# Nanobody substitutions at the surface of an SGNH esterase domain

A tyrosine on a strand lies among the charged helices and the short glycine-containing loop that make up this binding site. The target is an SGNH hydrolase-type esterase domain-containing protein from Bacillota, possibly a single domain of it, and the binder is a 124-residue nanobody. All structures and outcomes here are computed, not measured, and may not reflect real binding.

Target sequence: MKKHIVCFGDSNTHGYCARTGGRFGEEQRWTCLLQNKLGEEYLIIEEGLSGRTTCFSDPIHEGLNGLEYIYPCLMSHEPVDLLVIMLGTNDTKERFGSSAACIALGLKRLVQKAMATVDCWRGGRANILIVTPQNIHPNYARTEIAETMGAGCAQKSEKLAEEFRKIAELMGCHYLDGNKVITAEPNDIDYMHLTEQGHWQLAEALAEDIREILS

Starting nanobody: EVQLLESGGGEVQPGGSLRLSCAASGFNFSIYITSWYRQAPGKQREWVSTIRLRGKTEYAESVKGRFTISRDNAKNTLYLQMSSLRAEDTAVYYCATALSLSVLPTKEENIDYWGQGTLVTVKP

Backbone model:
């Protein structure tokens, strides 16, 4: 039976392509690249939703609160061998008014709920990999996406890696800082979404980590 | 509070053996990659050996065949069995851990926690 890996994330997990306004294809986005790299012993389950947050309800865009969806997500995909969470980018939006530390508390709460979904876990033990998303480049503020994101997102994003590492340690989760493995800069349209090269680099690093976690 | 406490250092004759231990507390030891580093007097600290989550081991060329790294997750302890010791092995030995699995353990910048070190002296 294949090992089931739920990839729970936002637009950078969905594969939003800023250059086209569409979605990176199955030979480009990291979830599909990861499936190819890991092979048929693994099933990569795509749960990327553009705009998703850890725990913040967005009054402008419905359905984006990760905390509210994680239970049905995990139960629908049982048995789960690994949950990969890459969130936090949308949590930096000015309208949520949250510090990096508060975003990390939101992540902690999401992780607690995932762990408490005891019936979804193969073998009864929760297994979670927290991934800090690539930092938002300061130039996002000069682009049209700033109208939606608001001020201060780049600075908040730069603080997430240390805060998320602390949460991973506290909760007994595996951890990957996306900034350590993605050397390609964000795209030059909105400065916050991954490029095709960024997707490839992330998939390569995740394949290595997942083999070690699940082999 | 995170702690890494090395022990087992001391003086030894050339060709001798020592076993270093590193007791870990305050974190979930079992999900960290663990390594030994050493620093000889007047030199930069250098990587010695790493053991990964599933037991894969790696060694610096200078210690291959003479040192054996191991871990006991039930006891939260990392070990370094050193044999055929030479004068150039004289150093303070440090226990080191990293949570991120994709980082190169041979680079100090990727280490999350360090021990205080234990001195190994190999007599001339």
């Amino acid at each position: 039976m294949k090992k089931h890996i739920v990839c729970f994330g936002d637009s950078n997990t969905h594969g939003y392509c800023a250059r086209t306004g569409g979605r990176f294809g199955e030979e480009q986005r990291w979830t599909c690249l990861l499936q190819n790299k890991l092979g048929e012993e693994y099933l990569i389950i795509e749960e990327g939703l553009s705009g998703r947050t850890t725990c913040f309800s967005d009054p402008i865009h419905e359905g984006l609160n990760g905390l509210e969806y994680i239970y049905p997500c995990l139960m629908s995909h049982e048995p789960v061998d690994l949950l990969v969470i890459m969130l936090g980018t949308n949590d930096t939006k000015e309208r949520f008014g949250s510090s990096a530390a508060c975003i990390a508390l939101g992540l902690k709460r999401l992780v607690q709920k995932a762990m408490a979904t005891v019936d979804c876990w193969r073998g009864g033990r929760a297994n979670i990999l927290i991934v800090t998303p690539q930092n938002i480049h300061p130039n996002y503020a000069r682009t049209e996406i700033a109208e939606t994101m608001g001020a201060g997102c780049a600075q908040k994003s730069e603080k997430l890696a240390e805060e998320f590492r602390k949460i991973a340690e506290l909760m007994g989760c595996h951890y990957l800082d996306g900034n350590k493995v993605i050397t390609a800069e964000p795209n030059d349209i909105d400065y916050m979404h991954l490029t095709e090269q960024g997707h490839w680099q992330l998939a390569e690093a995740l394949a290595e980590d997942i083999r070690e976690i699940l082999s | 509070e995170v702690q890494l406490l090395e022990s087992g250092g001391g003086e030894v004759q050339p060709g001798g053996s020592l076993r270093l231990s590193c007791a870990a507390s305050g974190f979930n030891f079992s999900i960290y990659i663990t390594s030994w580093y050493r620093q000889a007097p007047g030199k930069q600290r250098e990587w010695v050996s790493t053991i990964r989550l599933r037991g894969k081991t790696e060694y610096a060329e200078s210690v291959k065949g003479r040192f054996t790294i191991s871990r006991d997750n039930a006891k939260n302890t990392l070990y370094l069995q050193m044999s055929s010791l030479r004068a150039e092995d004289t150093a303070v030995y440090y226990c080191a851990t990293a949570l991120s699995l994709s980082v190169l353990p041979t680079k100090e910048e990727n280490i999350d926690y360090w021990g205080q070190g234990t001195l190994v002296t190999v007599k001339p």

Numbering runs sequentially along each chain and follows no antibody scheme. Every target residue discussed lies between positions 165 and 215, so lower numbers belong to the binder.

At the start, the binder's CDR1 loop rests against target G172, C173 and H174, and CDR2 meets the helical residues E212 and I213. CDR3 spans the tyrosine, Y175, and the helices bearing R165, E169 and D209. Each design is made from, and compared with, the best one so far, called the baseline.

## 1. Y to D at position 32

Were the binder to take on Y to D at position 32, the predicted result would be a large loss of binding. Y32 in CDR1 only grazes target E169, and the variant has no reliable bound structure. Aspartate removes the ring and puts a negative charge near a glutamate, either of which could be costly.

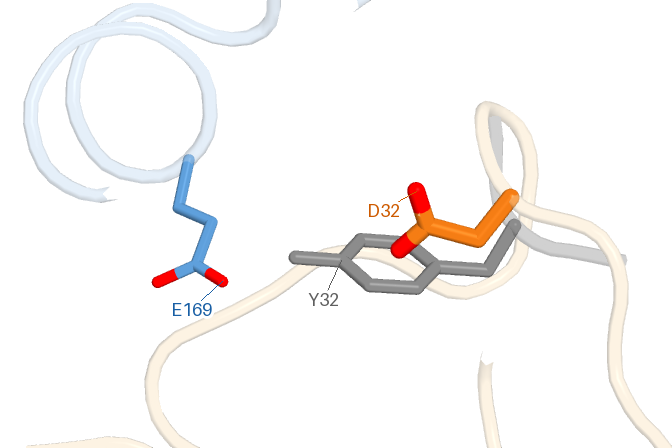
Y to D at position 32 beside target E169, with the old side chain gray, the new one orange and target residues blue. Dashes in these pictures mark polar contacts in a single prediction; the text goes by what most predictions agree on, which may be fewer bonds.

## 2. L to R at position 53 and Y to R at position 113

Combining L to R at position 53 with Y to R at position 113 seems to hurt predicted binding severely. In the baseline, L53 of CDR2 lies against target E212 and hydrogen-bonds to it through its backbone, while Y113 of CDR3 bonds to target R165 and E169. Arginines might look suited to these glutamates, but the variant cannot be placed with confidence, and neither substitution can be blamed alone.

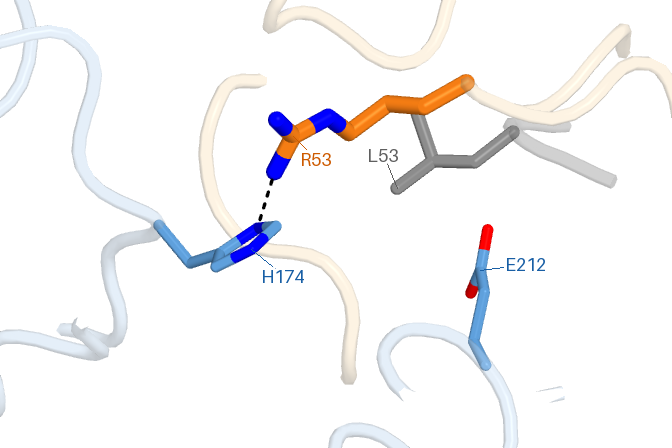
L to R at position 53, with target H174 and E212.

## 3. L to N at position 53 and D to K at position 112

The computed outcome of L to N at position 53 with D to K at position 112 is a large loss of binding. Asparagine offers less nonpolar surface to target E212, and lysine brings positive charge to a CDR3 position that skims target R165. Both explanations are tentative, since no dependable complex emerges.

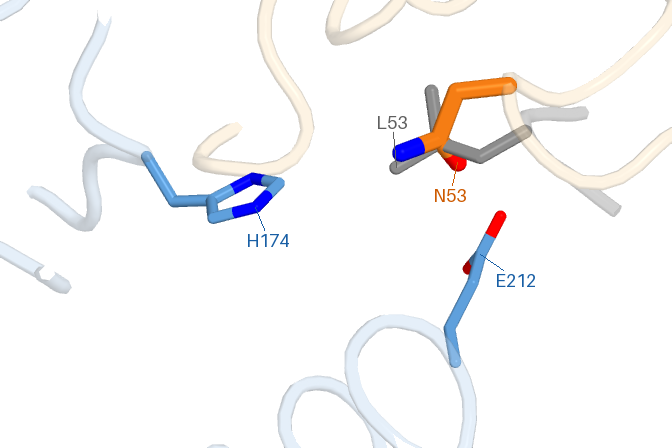
L to N at position 53, with the variant overlaid on the earlier design's pose near target H174 and E212.

## 4. I to N at position 31

In the modelled complex, the variant with I to N at position 31 binds more favorably than the baseline. I31 rests on target G172, C173 and H174. Asparagine keeps the H174 contact and adds a hydrogen bond to the G172 backbone, suggesting that this loop suits a polar partner.

Elsewhere, binder L99 gains contact with target A168, S102 bonds to the A205 backbone and N110 bonds to K180, while L101 leaves E212. N31 is carried forward.

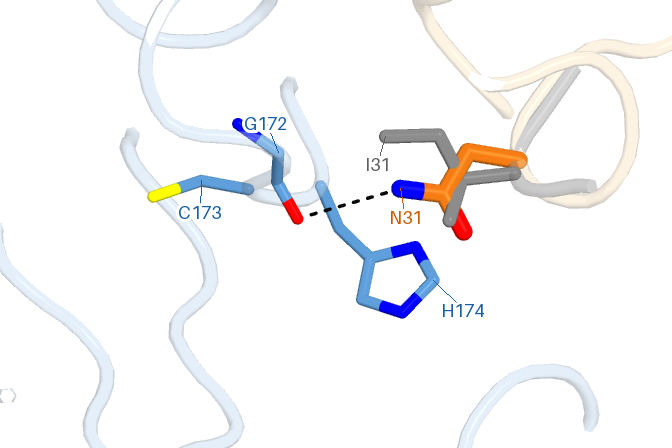
I to N at position 31, with target G172, C173 and H174.

## 5. Y to K at position 32 and L to N at position 53

Adopting Y to K at position 32 and L to N at position 53 would be expected to weaken binding greatly. In the current baseline, Y32 hydrogen-bonds to target E169 and L53 still lies against E212. Although lysine could complement E169 in charge, no credible binding arrangement results. Both designs containing N53 fare badly, but neither isolates it.

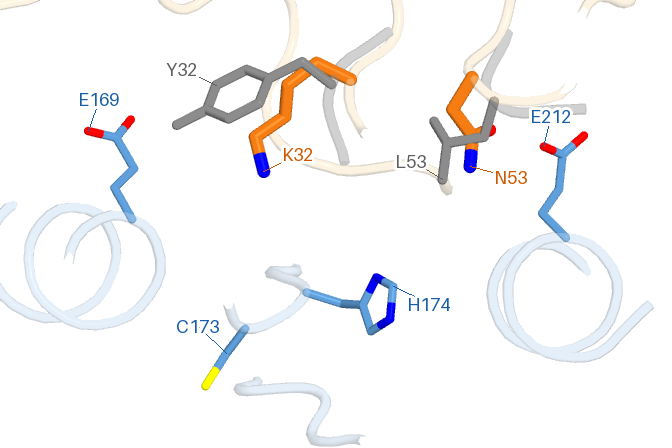
L to N at position 53 and Y to K at position 32, with target E169, C173, H174 and E212.

## 6. D to L at position 112

D to L at position 112 appears very harmful to modelled binding. D112 now sits against target R165 and forms a salt bridge with it. Leucine cannot pair with that charge, which plausibly explains why the variant lacks a trustworthy placement on the target.

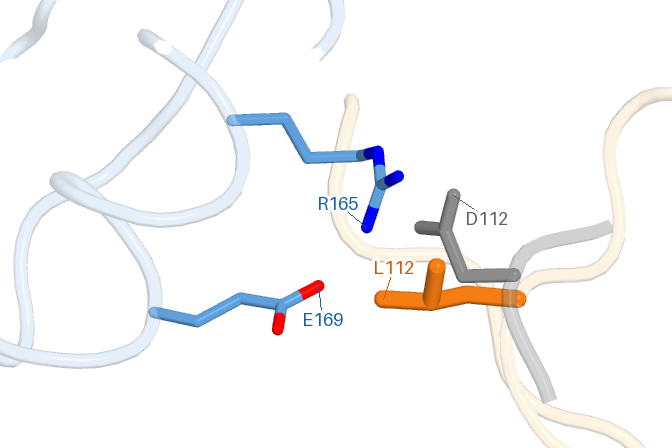
D to L at position 112, with target R165 and E169.

## 7. N to T at position 28

The predicted outcome of N to T at position 28 is a gain in binding. This CDR1 position only brushes target G172 with either side chain, and the bonds from binder S102 to A205 and from N110 to K180 disappear. The contacts do not explain the gain. T28 joins N31 in the baseline.

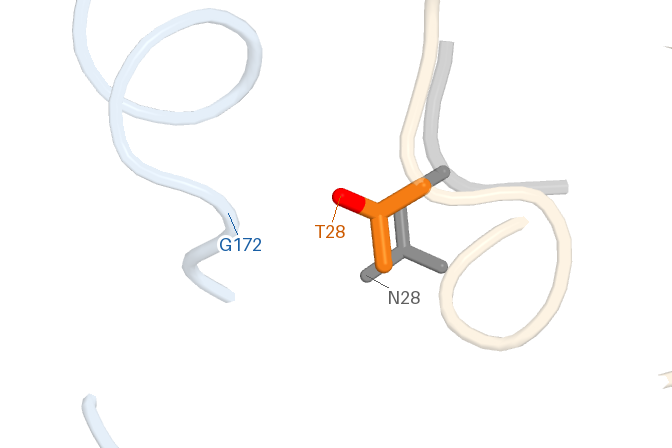
N to T at position 28, with target G172.

## 8. T to L at position 28

The variant with T to L at position 28 is computed to bind about as favorably as the baseline. Leucine makes fuller contact with target G172, and binder N31 gains a bond to the C173 backbone. The added contacts bring no clear advantage, so T28 stays.

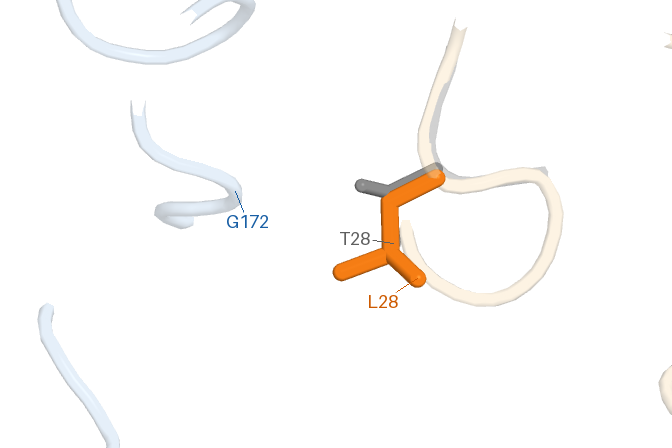
T to L at position 28, with target G172.

## 9. N to Q at position 31

Were the binder to carry N to Q at position 31, predicted binding would fall sharply. Glutamine still bonds to the target G172 backbone, but it leans on G172 instead of H174. Its extra methylene may make it too long to satisfy the hydrogen bond and the histidine contact together.

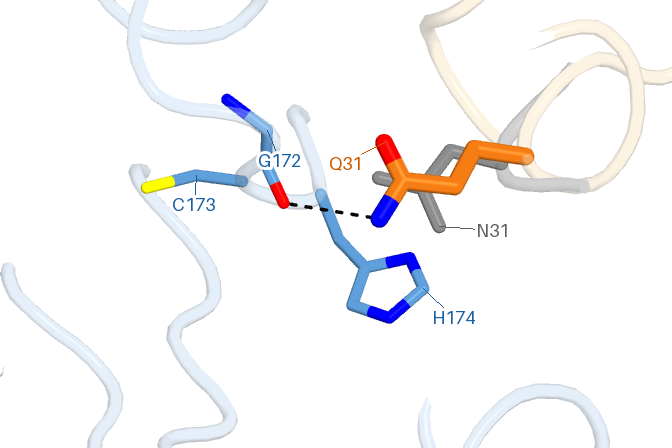
N to Q at position 31, with target G172, C173 and H174.

## 10. S to G at position 100

S to G at position 100 looks strongly detrimental to computed binding. S100 in CDR3 lightly touches target Y175, L176 and D177, whereas glycine grazes only Y175. Binder R54 also loses its bonds to the E212 and I213 backbone. The local contacts seem too slight to explain so large an effect, and glycine's flexibility may instead unsettle CDR3.

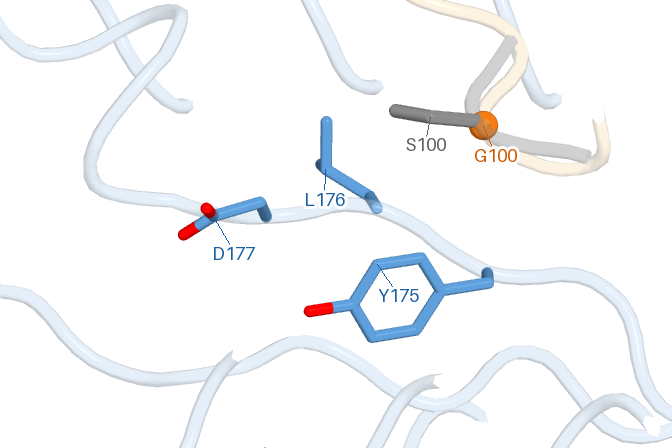
S to G at position 100, with target Y175, L176 and D177.

## 11. N to V at position 31

The expected outcome of N to V at position 31 is a loss of binding. Valine stays against target H174, but its side chain cannot hydrogen-bond to G172, a likely part of the cost. Binder T28 gains contact with G172, while Y32 loses its bond to E169 and R54 its bonds to E212 and I213. Binder D112 also ends up near the like charge of E169.

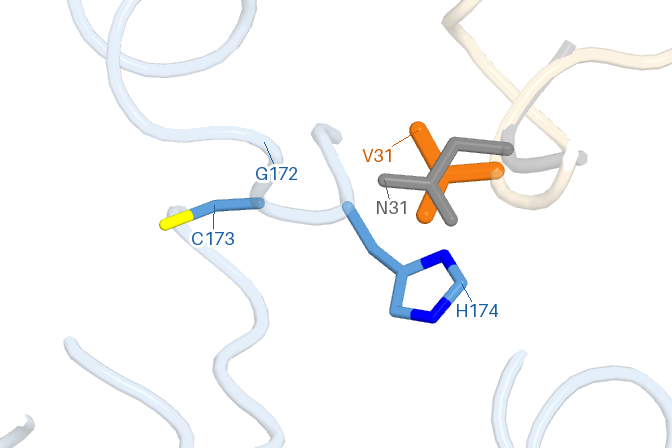
N to V at position 31, with target G172, C173 and H174.

## 12. Y to N at position 32

In the predictions, the variant with Y to N at position 32 binds far less favorably than the baseline. Y32 hydrogen-bonds to target E169, whereas the asparagine variant yields no well-defined complex. Because a neutral residue fares badly here, as aspartate does, lost reach or ring shape is a likelier shared cause than charge.

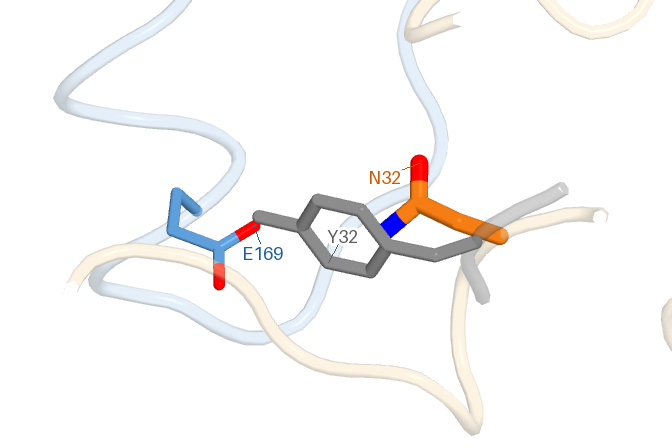
Y to N at position 32, with target E169.

## 13. N to L at position 31

Taking on N to L at position 31 would reduce predicted binding. Leucine contacts both target G172 and H174 but gives up the hydrogen bond to the loop backbone. Isoleucine, valine and leucine each trail asparagine, which suggests that nonpolar contact alone does not replace that bond.

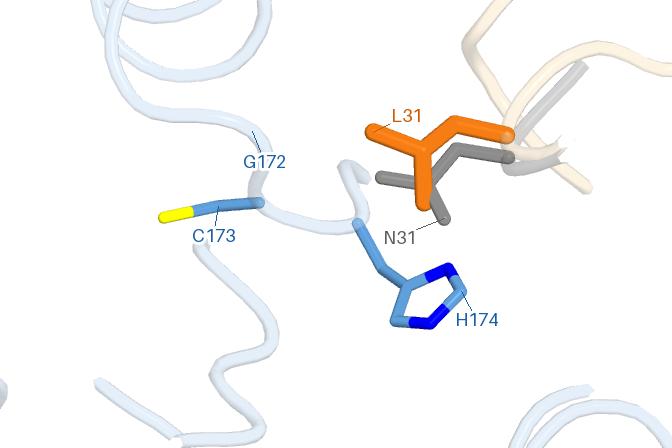
N to L at position 31, with target G172, C173 and H174.

## 14. L to F at position 99

L to F at position 99 seems to damage modelled binding badly. L99 in CDR3 nestles against target A168, E169 and Y175, where helix meets strand. With phenylalanine, the binder's placement becomes uncertain. The larger, rigid ring may not fit this space, even though it is hydrophobic.

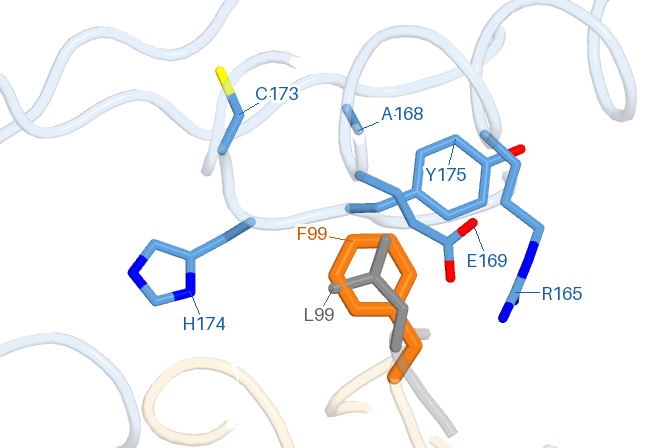
L to F at position 99, with target R165, A168, E169, C173, H174 and Y175.

## 15. L to Q at position 99

The computed outcome of L to Q at position 99 is a steep loss of binding. Glutamine retains target Y175 but trades A168 and E169 for R165, bonding to its backbone. Binder Y113 also switches from E169 to R165, and R54 loses its bond to I213.

New hydrogen bonds from binder T28 to E169 and from S100 to D177 do not compensate. Taken with the phenylalanine result, this suggests that both leucine's shape and its nonpolar character matter.

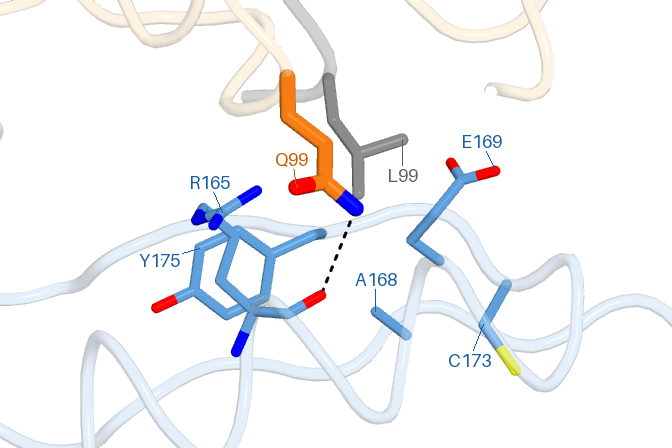
L to Q at position 99, with target R165, A168, E169, C173 and Y175.

## 16. R to I at position 54

In the modelled complex, the variant with R to I at position 54 binds about as well as the baseline. Isoleucine keeps this CDR2 position against target E212 but loses arginine's bonds to the E212 and I213 backbone. Those bonds appear dispensable, so their loss is a weak explanation for earlier setbacks. The baseline keeps R54.

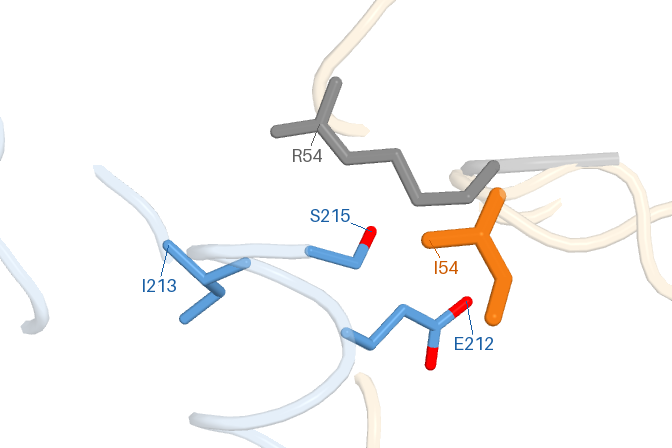
R to I at position 54, with target E212, I213 and S215.

## 17. Y to S at position 32 and S to H at position 100

Were the binder to adopt Y to S at position 32 and S to H at position 100, a large loss of binding would be expected. No convincing complex is obtained. Serine may be too short to bond to target E169 as tyrosine does, and histidine may crowd the Y175 to D177 strand, but their effects cannot be separated.

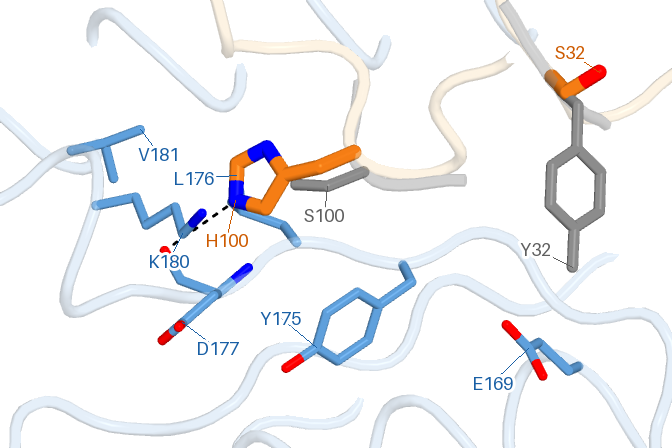
S to H at position 100 and Y to S at position 32, with target E169, Y175, L176, D177, K180 and V181.

## 18. Y to H at position 32 and R to K at position 54

Pairing Y to H at position 32 with R to K at position 54 seems to help predicted binding. Histidine preserves an aromatic ring and the hydrogen bond to target E169. Lysine no longer rests against E212, but keeps the bonds to the E212 and I213 backbone and adds one to that of S215, a role suited to its flexible, amine-tipped chain.

CDR1 also gains contacts: F27 meets target E169, the T28 backbone bonds to E169, and N31 bonds to the C173 backbone. Both substitutions are kept, and neither can be credited alone.

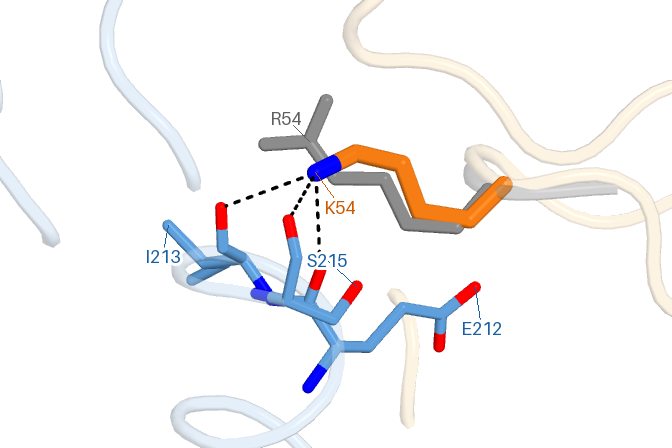
R to K at position 54, with target E212, I213 and S215.

## The best design

Design 18 is the best of the series, with far better predicted binding than the start and a confidently modelled interface. It carries N to T at position 28, I to N at position 31, Y to H at position 32 and R to K at position 54.

Final nanobody: EVQLLESGGGEVQPGGSLRLSCAASGFTFSNHITSWYRQAPGKQREWVSTIRLKGKTEYAESVKGRFTISRDNAKNTLYLQMSSLRAEDTAVYYCATALSLSVLPTKEENIDYWGQGTLVTVKP

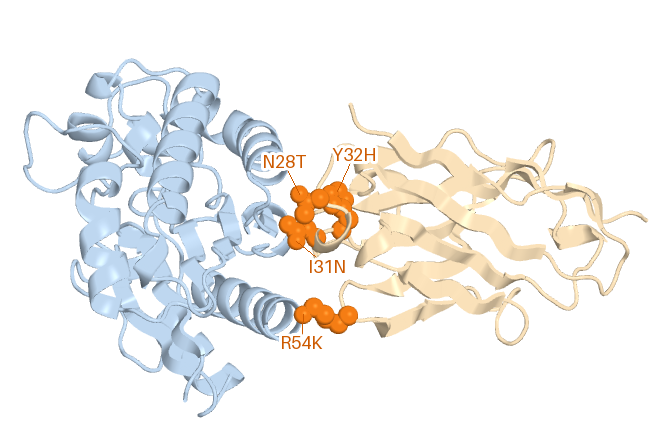
The whole final complex, with the target pale blue, the binder pale orange and side chains that differ from the start as orange spheres.

## What the predictions favor against this target

In CDR1, the predictions favor asparagine at position 31, a short amide that bonds to the target's loop backbone while touching H174. Position 32 suits a ring that can hydrogen-bond to target E169, as tyrosine and histidine do. Position 28 accepts threonine or leucine.

In CDR3, they favor leucine at position 99 against target A168, E169 and Y175, serine at position 100, and aspartate at position 112 opposite R165. Y113 also engages target E169, though it is never varied alone. L101 and S102 contact the D209 helix and remain untested.

In CDR2, the best design keeps the R52 salt bridge and the L53 contact with target E212, although neither contribution is isolated. Position 54 is more tolerant, accommodating a basic side chain or isoleucine.

The changes to avoid are glutamine or aliphatic residues at position 31, short polar residues at 32, added bulk or polarity at 99, glycine at 100 and removal of the acid at 112. Extra contacts alone are an unreliable guide to predicted binding, and the length and shape of a side chain appear to matter alongside its chemistry.